# Side-chain substitutions in a minibinder against MazF

A glutamate stood out among the largely nonpolar residues of the binding site, forming a salt bridge with a binder arginine that also hydrogen-bonded to the nearby target backbone. The target was MazF from Streptomycetaceae, annotated as a transcriptional modulator of MazE/toxin, and the binder was a 79-residue miniprotein. All structures and binding effects described here were predicted by computation, and none was measured.

Target sequence: MTPLARGQVWRVQLATKTRAVVIVESDAALEALPGTAVCMMIDETEGAPDTVVTIPLAHPVRGAAVAVDLTALTDKRLRVGEFLGTVDAETMDRISAALRVTLDLT

Starting binder: MTIIIEVPDEGIPPRELARRIKAQLGEDADAVKQALFAAMRLGAEAREQGLREITRTFPVENSDGRVVRESTARLIRIR

This is the structural model for those sequences.
Amino acid sequence: MTPLARGQVWRVQLATKTRAVVIVESDAALEALPGTAVCMMIDETEGAPDTVVTIPLAHPVRGAAVAVDLTALTDKRLRVGEFLGTVDAETMDRISAALRVTLDLT
Amino acid sequence: MTIIIEVPDEGIPPRELARRIKAQLGEDADAVKQALFAAMRLGAEAREQGLREITRTFPVENSDGRVVRESTARLIRIR
């Protein structure tokens, strides 16, 4: 069983629909608090707003990571979904920067 | 040091939760982000298990990604 890692994209079943999400936790944080992960929702519609806090993605899915759209999901919820691939490190750095702006941490 | 986080059953938006954590921790953006993520995860765990409170340790990482200390969050569900 592959451990959860930062940048992984999973398709998960939420209340009414499936959504692609990207894990935004560090690997150290995932190891320290096993069983859950904070994820950012990916908007796969081509109608997503083009703002400084939406980060375009081309792979593993085409869409935009929406920094205001955070949720904690259980490991079980993620693993019964579909692993789609991993976001590159440069894009994950942009996601982290968008999080800081969105959460007013700068 | 232990961060105390009170969360209503209906939840708190992450931005408001971050603001409350910042009030306890000060201006260290990395520590606040990491505490926020821990709080969100503890909230999810507590709700799933029917717990009124839960306490866990989590790593605090510097900007280079190195763990420089551990911190403790105590999450308390309020009605």

The binder's second helix supplied most of the starting interface. Its Arg41 paired with that glutamate, target Glu25, and hydrogen-bonded to the backbone of target Ala29, Leu33 and Thr36. Binder Phe37 and Met40 covered a nonpolar patch around target Val38, while the beginning of the helix lay against target Arg100, Leu103 and Leu105. The binder's first helix and second strand added flanking contacts.

Each trial modified the best design so far, termed the baseline, and was compared with it. Substitutions always refer to the binder.

## 1. K33L

Applied to the starting design, K33L was predicted to favor binding. Both the lysine and the leucine rested against target Leu105, and binder Arg15 gained packing against target Leu103. Leucine probably suited this nonpolar neighbor because it offered a hydrocarbon surface without a charge needing solvation. The variant became the baseline.

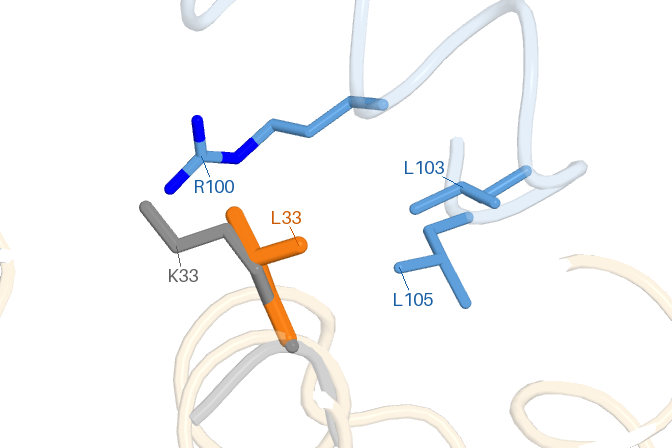
K33L with target Arg100, Leu103 and Leu105, showing the old side chain in gray, the new one in orange and target residues in blue. Each close-up shows one of several predicted models, with close polar atoms joined by dashes; the discussion ignores those that don't recur across predictions.

## 2. P14Q/R15K

The computed affinity of the P14Q/R15K variant came out about even with the baseline. Binder Gln14 kept the proline's contact with target Leu70 and added a hydrogen bond to its backbone. Binder Lys15 exchanged the arginine's packing against target Leu103 for a salt bridge with target Asp104, whose backbone lost its hydrogen bond to binder Lys22. Gains and losses may have cancelled, and the pair was not retained.

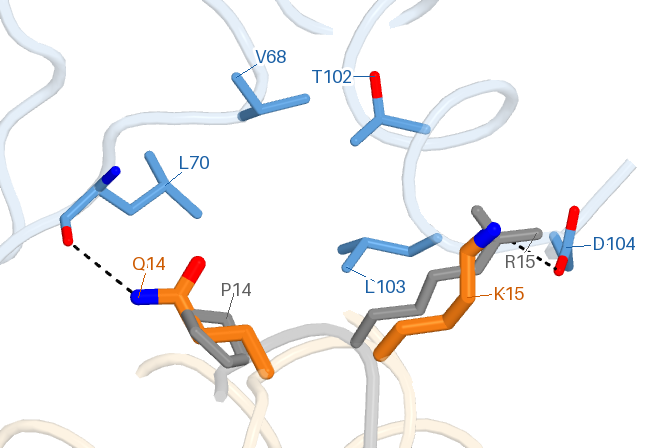
P14Q/R15K with target Val68, Leu70, Thr102, Leu103 and Asp104.

## 3. P14E/T57S

Between the baseline and the P14E/T57S variant, neither was clearly the better predicted binder. Binder Glu14 only grazed target Leu70 and Leu103, whereas the proline had packed against the former. Binder residue 57 stayed at the fringe of target Leu33. The proline's contact therefore seemed dispensable, and the baseline stood.

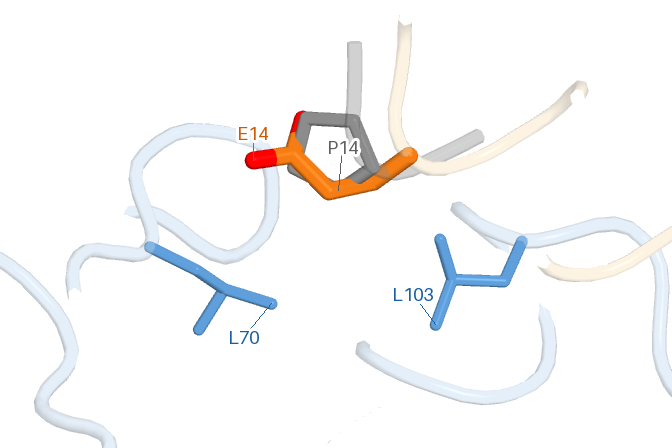
P14E with target Leu70 and Leu103.

## 4. R15A/M40N

When introduced into the binder, R15A/M40N severely impaired predicted binding. Binder Met40 had lain against target Val38, Leu70 and Thr71, but the shorter, polar asparagine scarcely reached the surface. Binder Ala15 likewise gave up close contact with target Leu103, and binder Arg41 lost its hydrogen bond to target Ala29 along with some packing. Poorer coverage of nonpolar surface was a likely cause, although the two effects could not be separated. The variant was discarded.

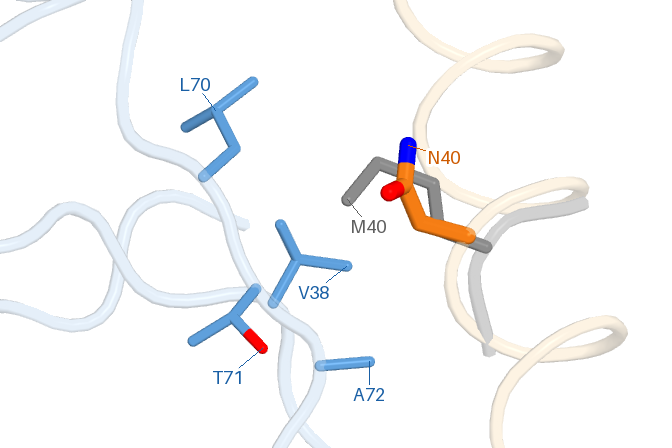
M40N with target Val38, Leu70, Thr71 and Ala72.

## 5. F37I/T57L

Following F37I/T57L, modelled affinity fell far below the baseline. Binder Ile37 kept the phenylalanine's contacts with target Glu25 and Val38 but no longer reached target Val24, and binder Arg15 and Arg41 each lost some packing. Binder residue 57 remained marginal to target Leu33, so removal of the broad aromatic ring was the likelier cause, though it was not tested alone. Neither substitution was kept.

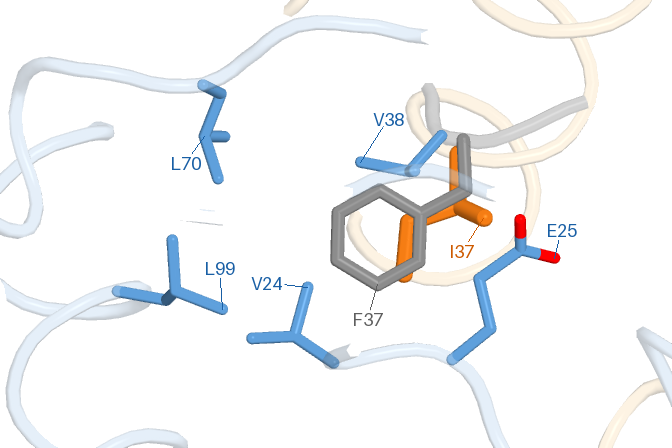
F37I with target Val24, Glu25, Val38, Leu70 and Leu99.

## 6. A18M/R56F

On the baseline, A18M/R56F was predicted to disfavor binding strongly. Binder Ala18 had sat just within reach of target Leu103 and Leu105, and binder Arg56 had leaned on target Leu33. The variant could not be placed reliably on the target, leaving no new contacts to explain the loss. It was set aside.

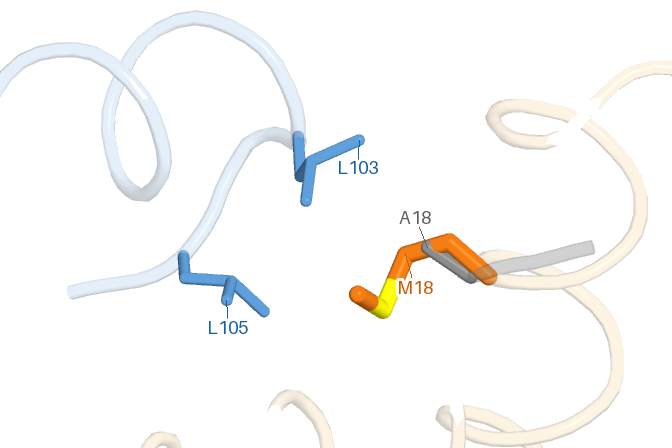
A18M with target Leu103 and Leu105.

## 7. N62D

The predicted affinity of the N62D variant roughly matched the baseline. Neither side chain at this binder loop position made lasting contact with the target, which probably explained the tolerance of a new negative charge. Binder Arg15 lost its packing against target Leu103 at no evident cost. The baseline was unchanged.

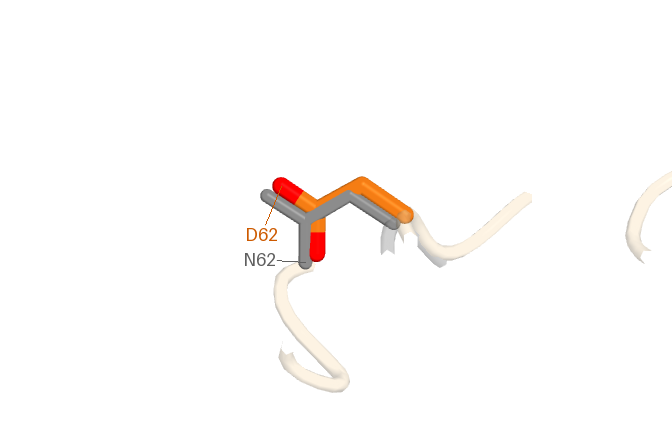
N62D, with no target residue near enough to be drawn.

## 8. A35I/V67T

Of the baseline and the A35I/V67T variant, the better predicted binder was the baseline, which was retained. Binder residue 35 had no persistent target contact in either form, while binder Thr67 lost the valine's faint contact with target Ala28. Binder Pro59 also came away from target Ala28 and Ala29, suggesting that one or both substitutions disturbed the seating of the second strand.

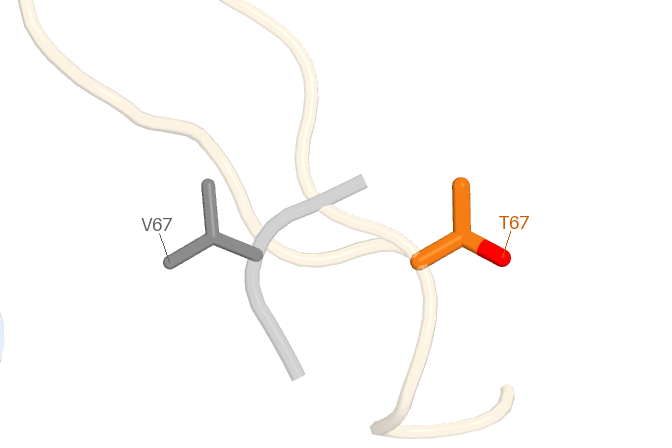
V67T, with the old binder overlaid on the new pose and no target residue near enough to be drawn.

## 9. A29T/M40W

Introducing A29T/M40W greatly weakened computed binding. Binder Thr29 preserved the alanine's contact with target Leu105. Binder Trp40 still met target Val38 and Leu70 but lost the methionine's contact with target Thr71, and binder Lys22 and Arg41 lost hydrogen bonds to the target backbone. The rigid indole may have fitted poorly where a flexible chain had lain, outweighing new packing by binder Leu33 and Phe37. The pair was dropped.

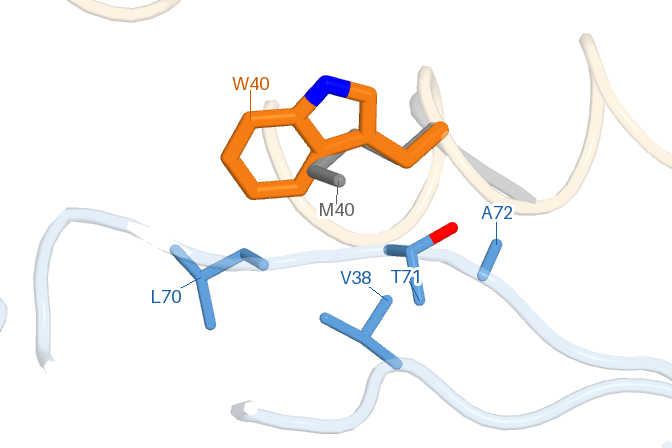
M40W with target Val38, Leu70, Thr71 and Ala72.

## 10. R15Y/M40F

After R15Y/M40F, expected affinity decreased sharply. Aromatic rings replaced the flexible binder side chains that had met target Leu103 and the patch around target Val38. No dependable binding arrangement emerged, so contacts could not assign the loss to either ring. The baseline remained in place.

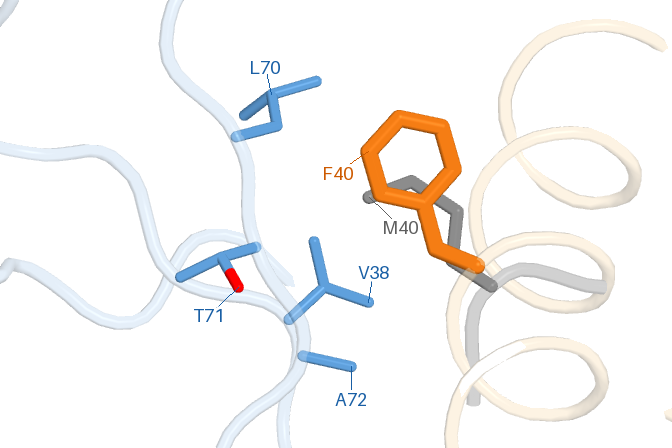
M40F with target Val38, Leu70, Thr71 and Ala72.

## 11. R15M/E61D

Applied to the baseline, R15M/E61D heavily disfavored modelled binding. Binder Met15 only brushed target Thr102 and Leu103, loosening the contact that arginine had made. Binder Asp61 kept the glutamate's hydrogen bond to target Ser26, and binder Lys22 gained a salt bridge with target Asp104. These changes did not explain so large a loss, though removing a positive charge near that aspartate may have contributed. The variant was rejected.

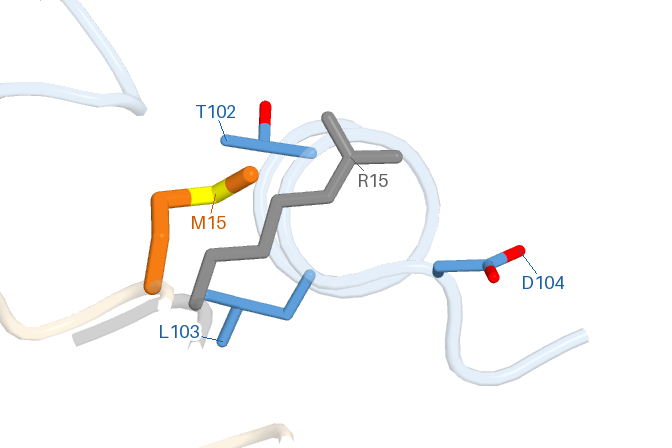
R15M with target Thr102, Leu103 and Asp104.

## 12. K22R/M40L

The K22R/M40L variant came out behind the baseline in predicted affinity. Binder Arg22 kept the lysine's backbone hydrogen bond to target Asp104 and added a salt bridge. Binder Leu40 held target Val38 and Leu70 but not Thr71, and binder Arg15 and Arg41 lost some packing. Branched leucine may have preserved methionine's nonpolar character without matching its reach. Neither substitution was carried forward.

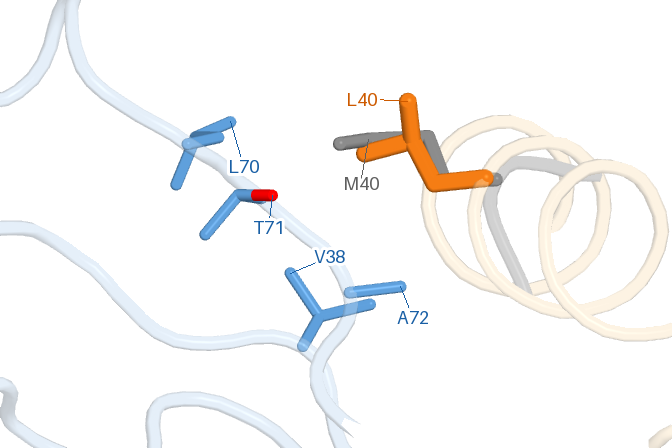
M40L with target Val38, Leu70, Thr71 and Ala72.

## 13. R15K

Comparing the R15K variant with the baseline, the prediction favored neither. The lysine lay loosely beside target Thr102, Leu103 and Asp104, without the arginine's close packing against the leucine. This suggested that a long, positively charged side chain mattered more here than that particular contact. Arginine was retained.

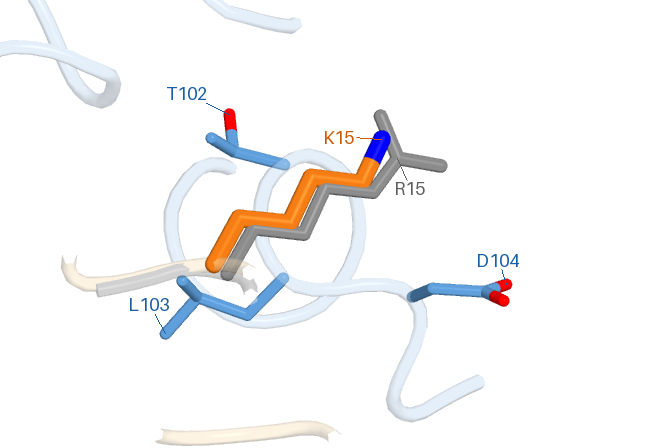
R15K with target Thr102, Leu103 and Asp104.

## 14. P14N/A44H

When introduced together, P14N/A44H improved predicted binding. Binder Ala44 had only skimmed target Ala72 in the baseline, whereas the larger histidine packed against it. Binder Asn14 loosened the proline's contact with target Leu70. Elsewhere, binder Leu33 reached target Leu99, and binder Lys22 lost its hydrogen bond to target Asp104. The histidine ring plausibly filled spare space, although this trial did not separate the two substitutions. Both entered the baseline.

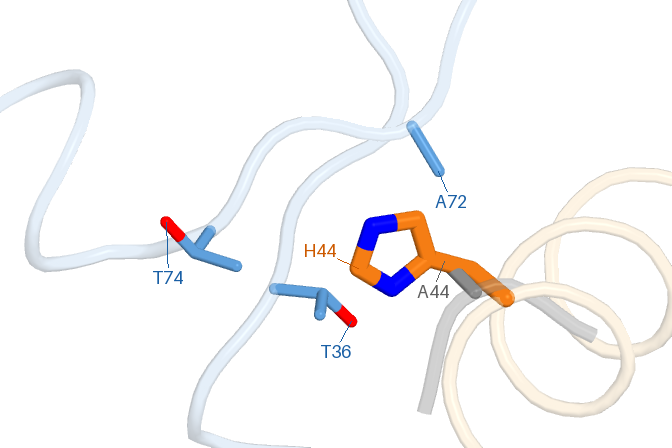
A44H with target Thr36, Ala72 and Thr74.

## 15. M40L/H44A

Following M40L/H44A, computed affinity decreased relative to the new baseline. Binder Leu40 again missed target Thr71, and binder Arg41 again lost contact with target Ala37. Restoring alanine at binder position 44 left only a glancing contact with target Ala72. Both substitutions thinned the packing along one stretch of the target, which probably accounted for the decline, and neither was kept.

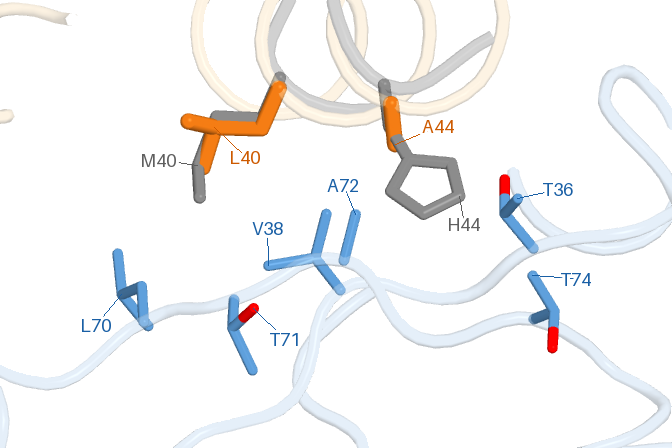
M40L/H44A with target Thr36, Val38, Leu70, Thr71, Ala72 and Thr74.

## 16. R15Y/A35I

Made on the baseline, R15Y/A35I was predicted to be highly unfavorable for binding. Binder Tyr15 still lay against target Leu103, but lacked the backbone hydrogen bond to target Thr102 and the contact with target Asp104 that arginine made in this baseline. Binder residue 35 stayed clear of the target. The contacts pointed to loss of the arginine, although an effect of isoleucine on the binder's own fold could not be excluded. The variant was discarded.

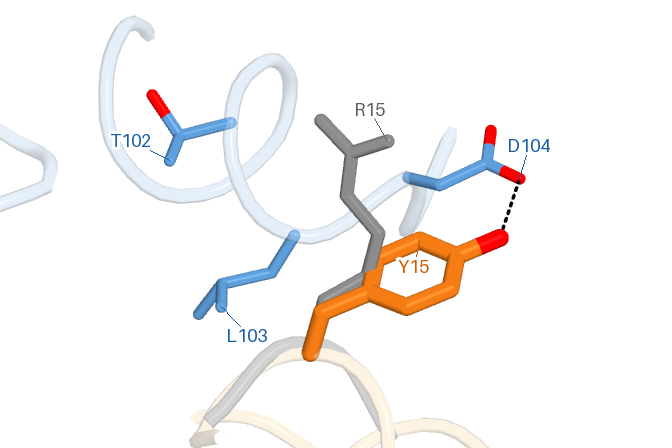
R15Y with target Thr102, Leu103 and Asp104.

## 17. A29P/S71V

The modelled affinity of the A29P/S71V variant came out ahead of the baseline. Binder Pro29 kept the alanine's contacts with target Arg100 and Leu105 and extended them to target Thr106. Binder residue 71 did not engage the target in either form. Binder Phe37 gained packing against target Leu99, and binder Phe58 against target Leu33, while binder Ala18 drew away from target Leu103 and binder Glu61 traded its hydrogen bond with target Ser26 for packing.

Proline is often well accommodated at the start of a helix, and valine favors strands, so either substitution may have steadied the binder. Both were carried forward.

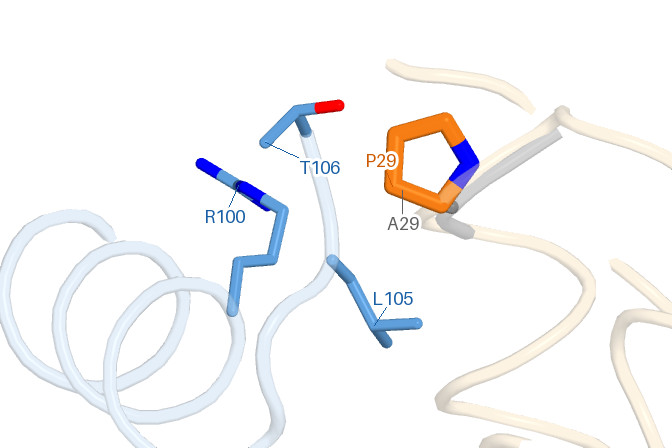
A29P with target Arg100, Leu105 and Thr106.

## 18. H44T

Between the baseline and the H44T variant, the stronger predicted binder was the baseline. Threonine hardly reached target Ala72, against which the histidine had rested, and a restored hydrogen bond between binder Glu61 and target Ser26 did not compensate. This single substitution supported the inference that binder position 44 benefited from a side chain large enough to span the gap. Histidine was retained.

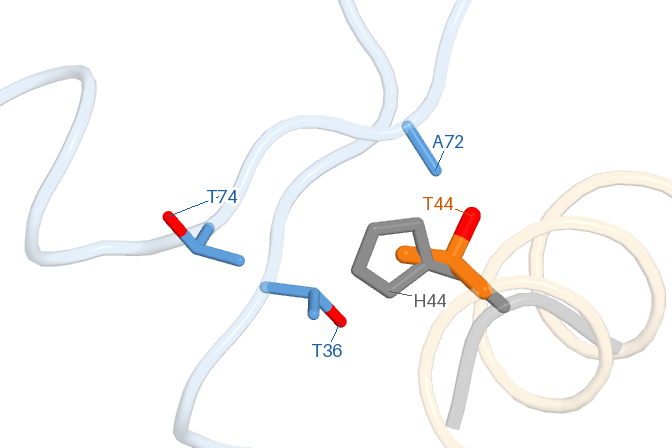
H44T with target Thr36, Ala72 and Thr74.

## Final design

The best design came from trial 17 and carried P14N/A29P/K33L/A44H/S71V. It was predicted to bind far better than the starting design, and its interface was modelled with confidence.

Final binder: MTIIIEVPDEGIPNRELARRIKAQLGEDPDAVLQALFAAMRLGHEAREQGLREITRTFPVENSDGRVVREVTARLIRIR

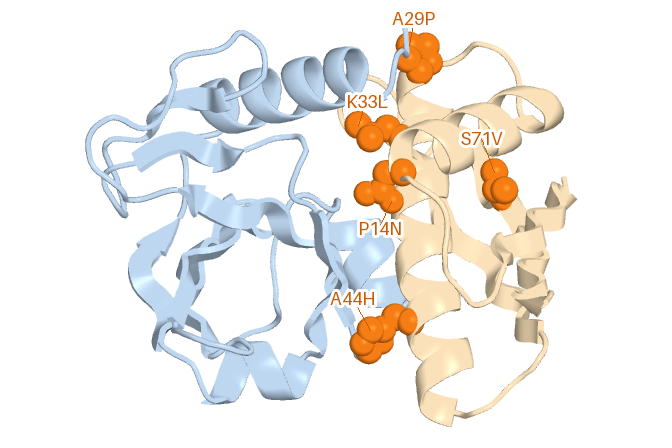
The final complex, with the target in pale blue, the binder in pale orange and side chains that differ from the start as orange spheres.

## What the target favored in a binder

The predictions favored a helix laying nonpolar side chains across target Val24, Val38, Leu70, Leu99, Leu103 and Leu105. At its center were the aromatic binder Phe37 and the flexible, unbranched Met40. Binder Leu33, Val32, Leu36 and Pro29 covered the target's C-terminal segment, and binder His44 reached target Ala72. Of the retained substitutions, only leucine at 33 and histidine at 44 were supported by single-substitution comparisons.

Polar contacts bordered this surface. Binder Arg41 paired with target Glu25 and bonded to the nearby backbone, and binder Asp30 paired with target Arg100, although neither was varied. Binder position 15 appeared to prefer arginine or lysine near target Asp104, while binder Arg56, Phe58 and Pro59 covered the target surface from Ala28 to Leu33. Binder positions 14 and 62 tolerated the changes tried.

The predictions disfavored every variant that replaced binder Met40, whether with a polar, branched or aromatic residue, as well as those that removed the charge at binder position 15 or the ring at 37. Variants carrying A35I or A18M/R56F also fared poorly. All of these came from paired substitutions, so the individual attributions remained inferences. Overall, the predictions favored preserving close nonpolar packing along the second helix and extending it at both ends over adding salt bridges at the rim.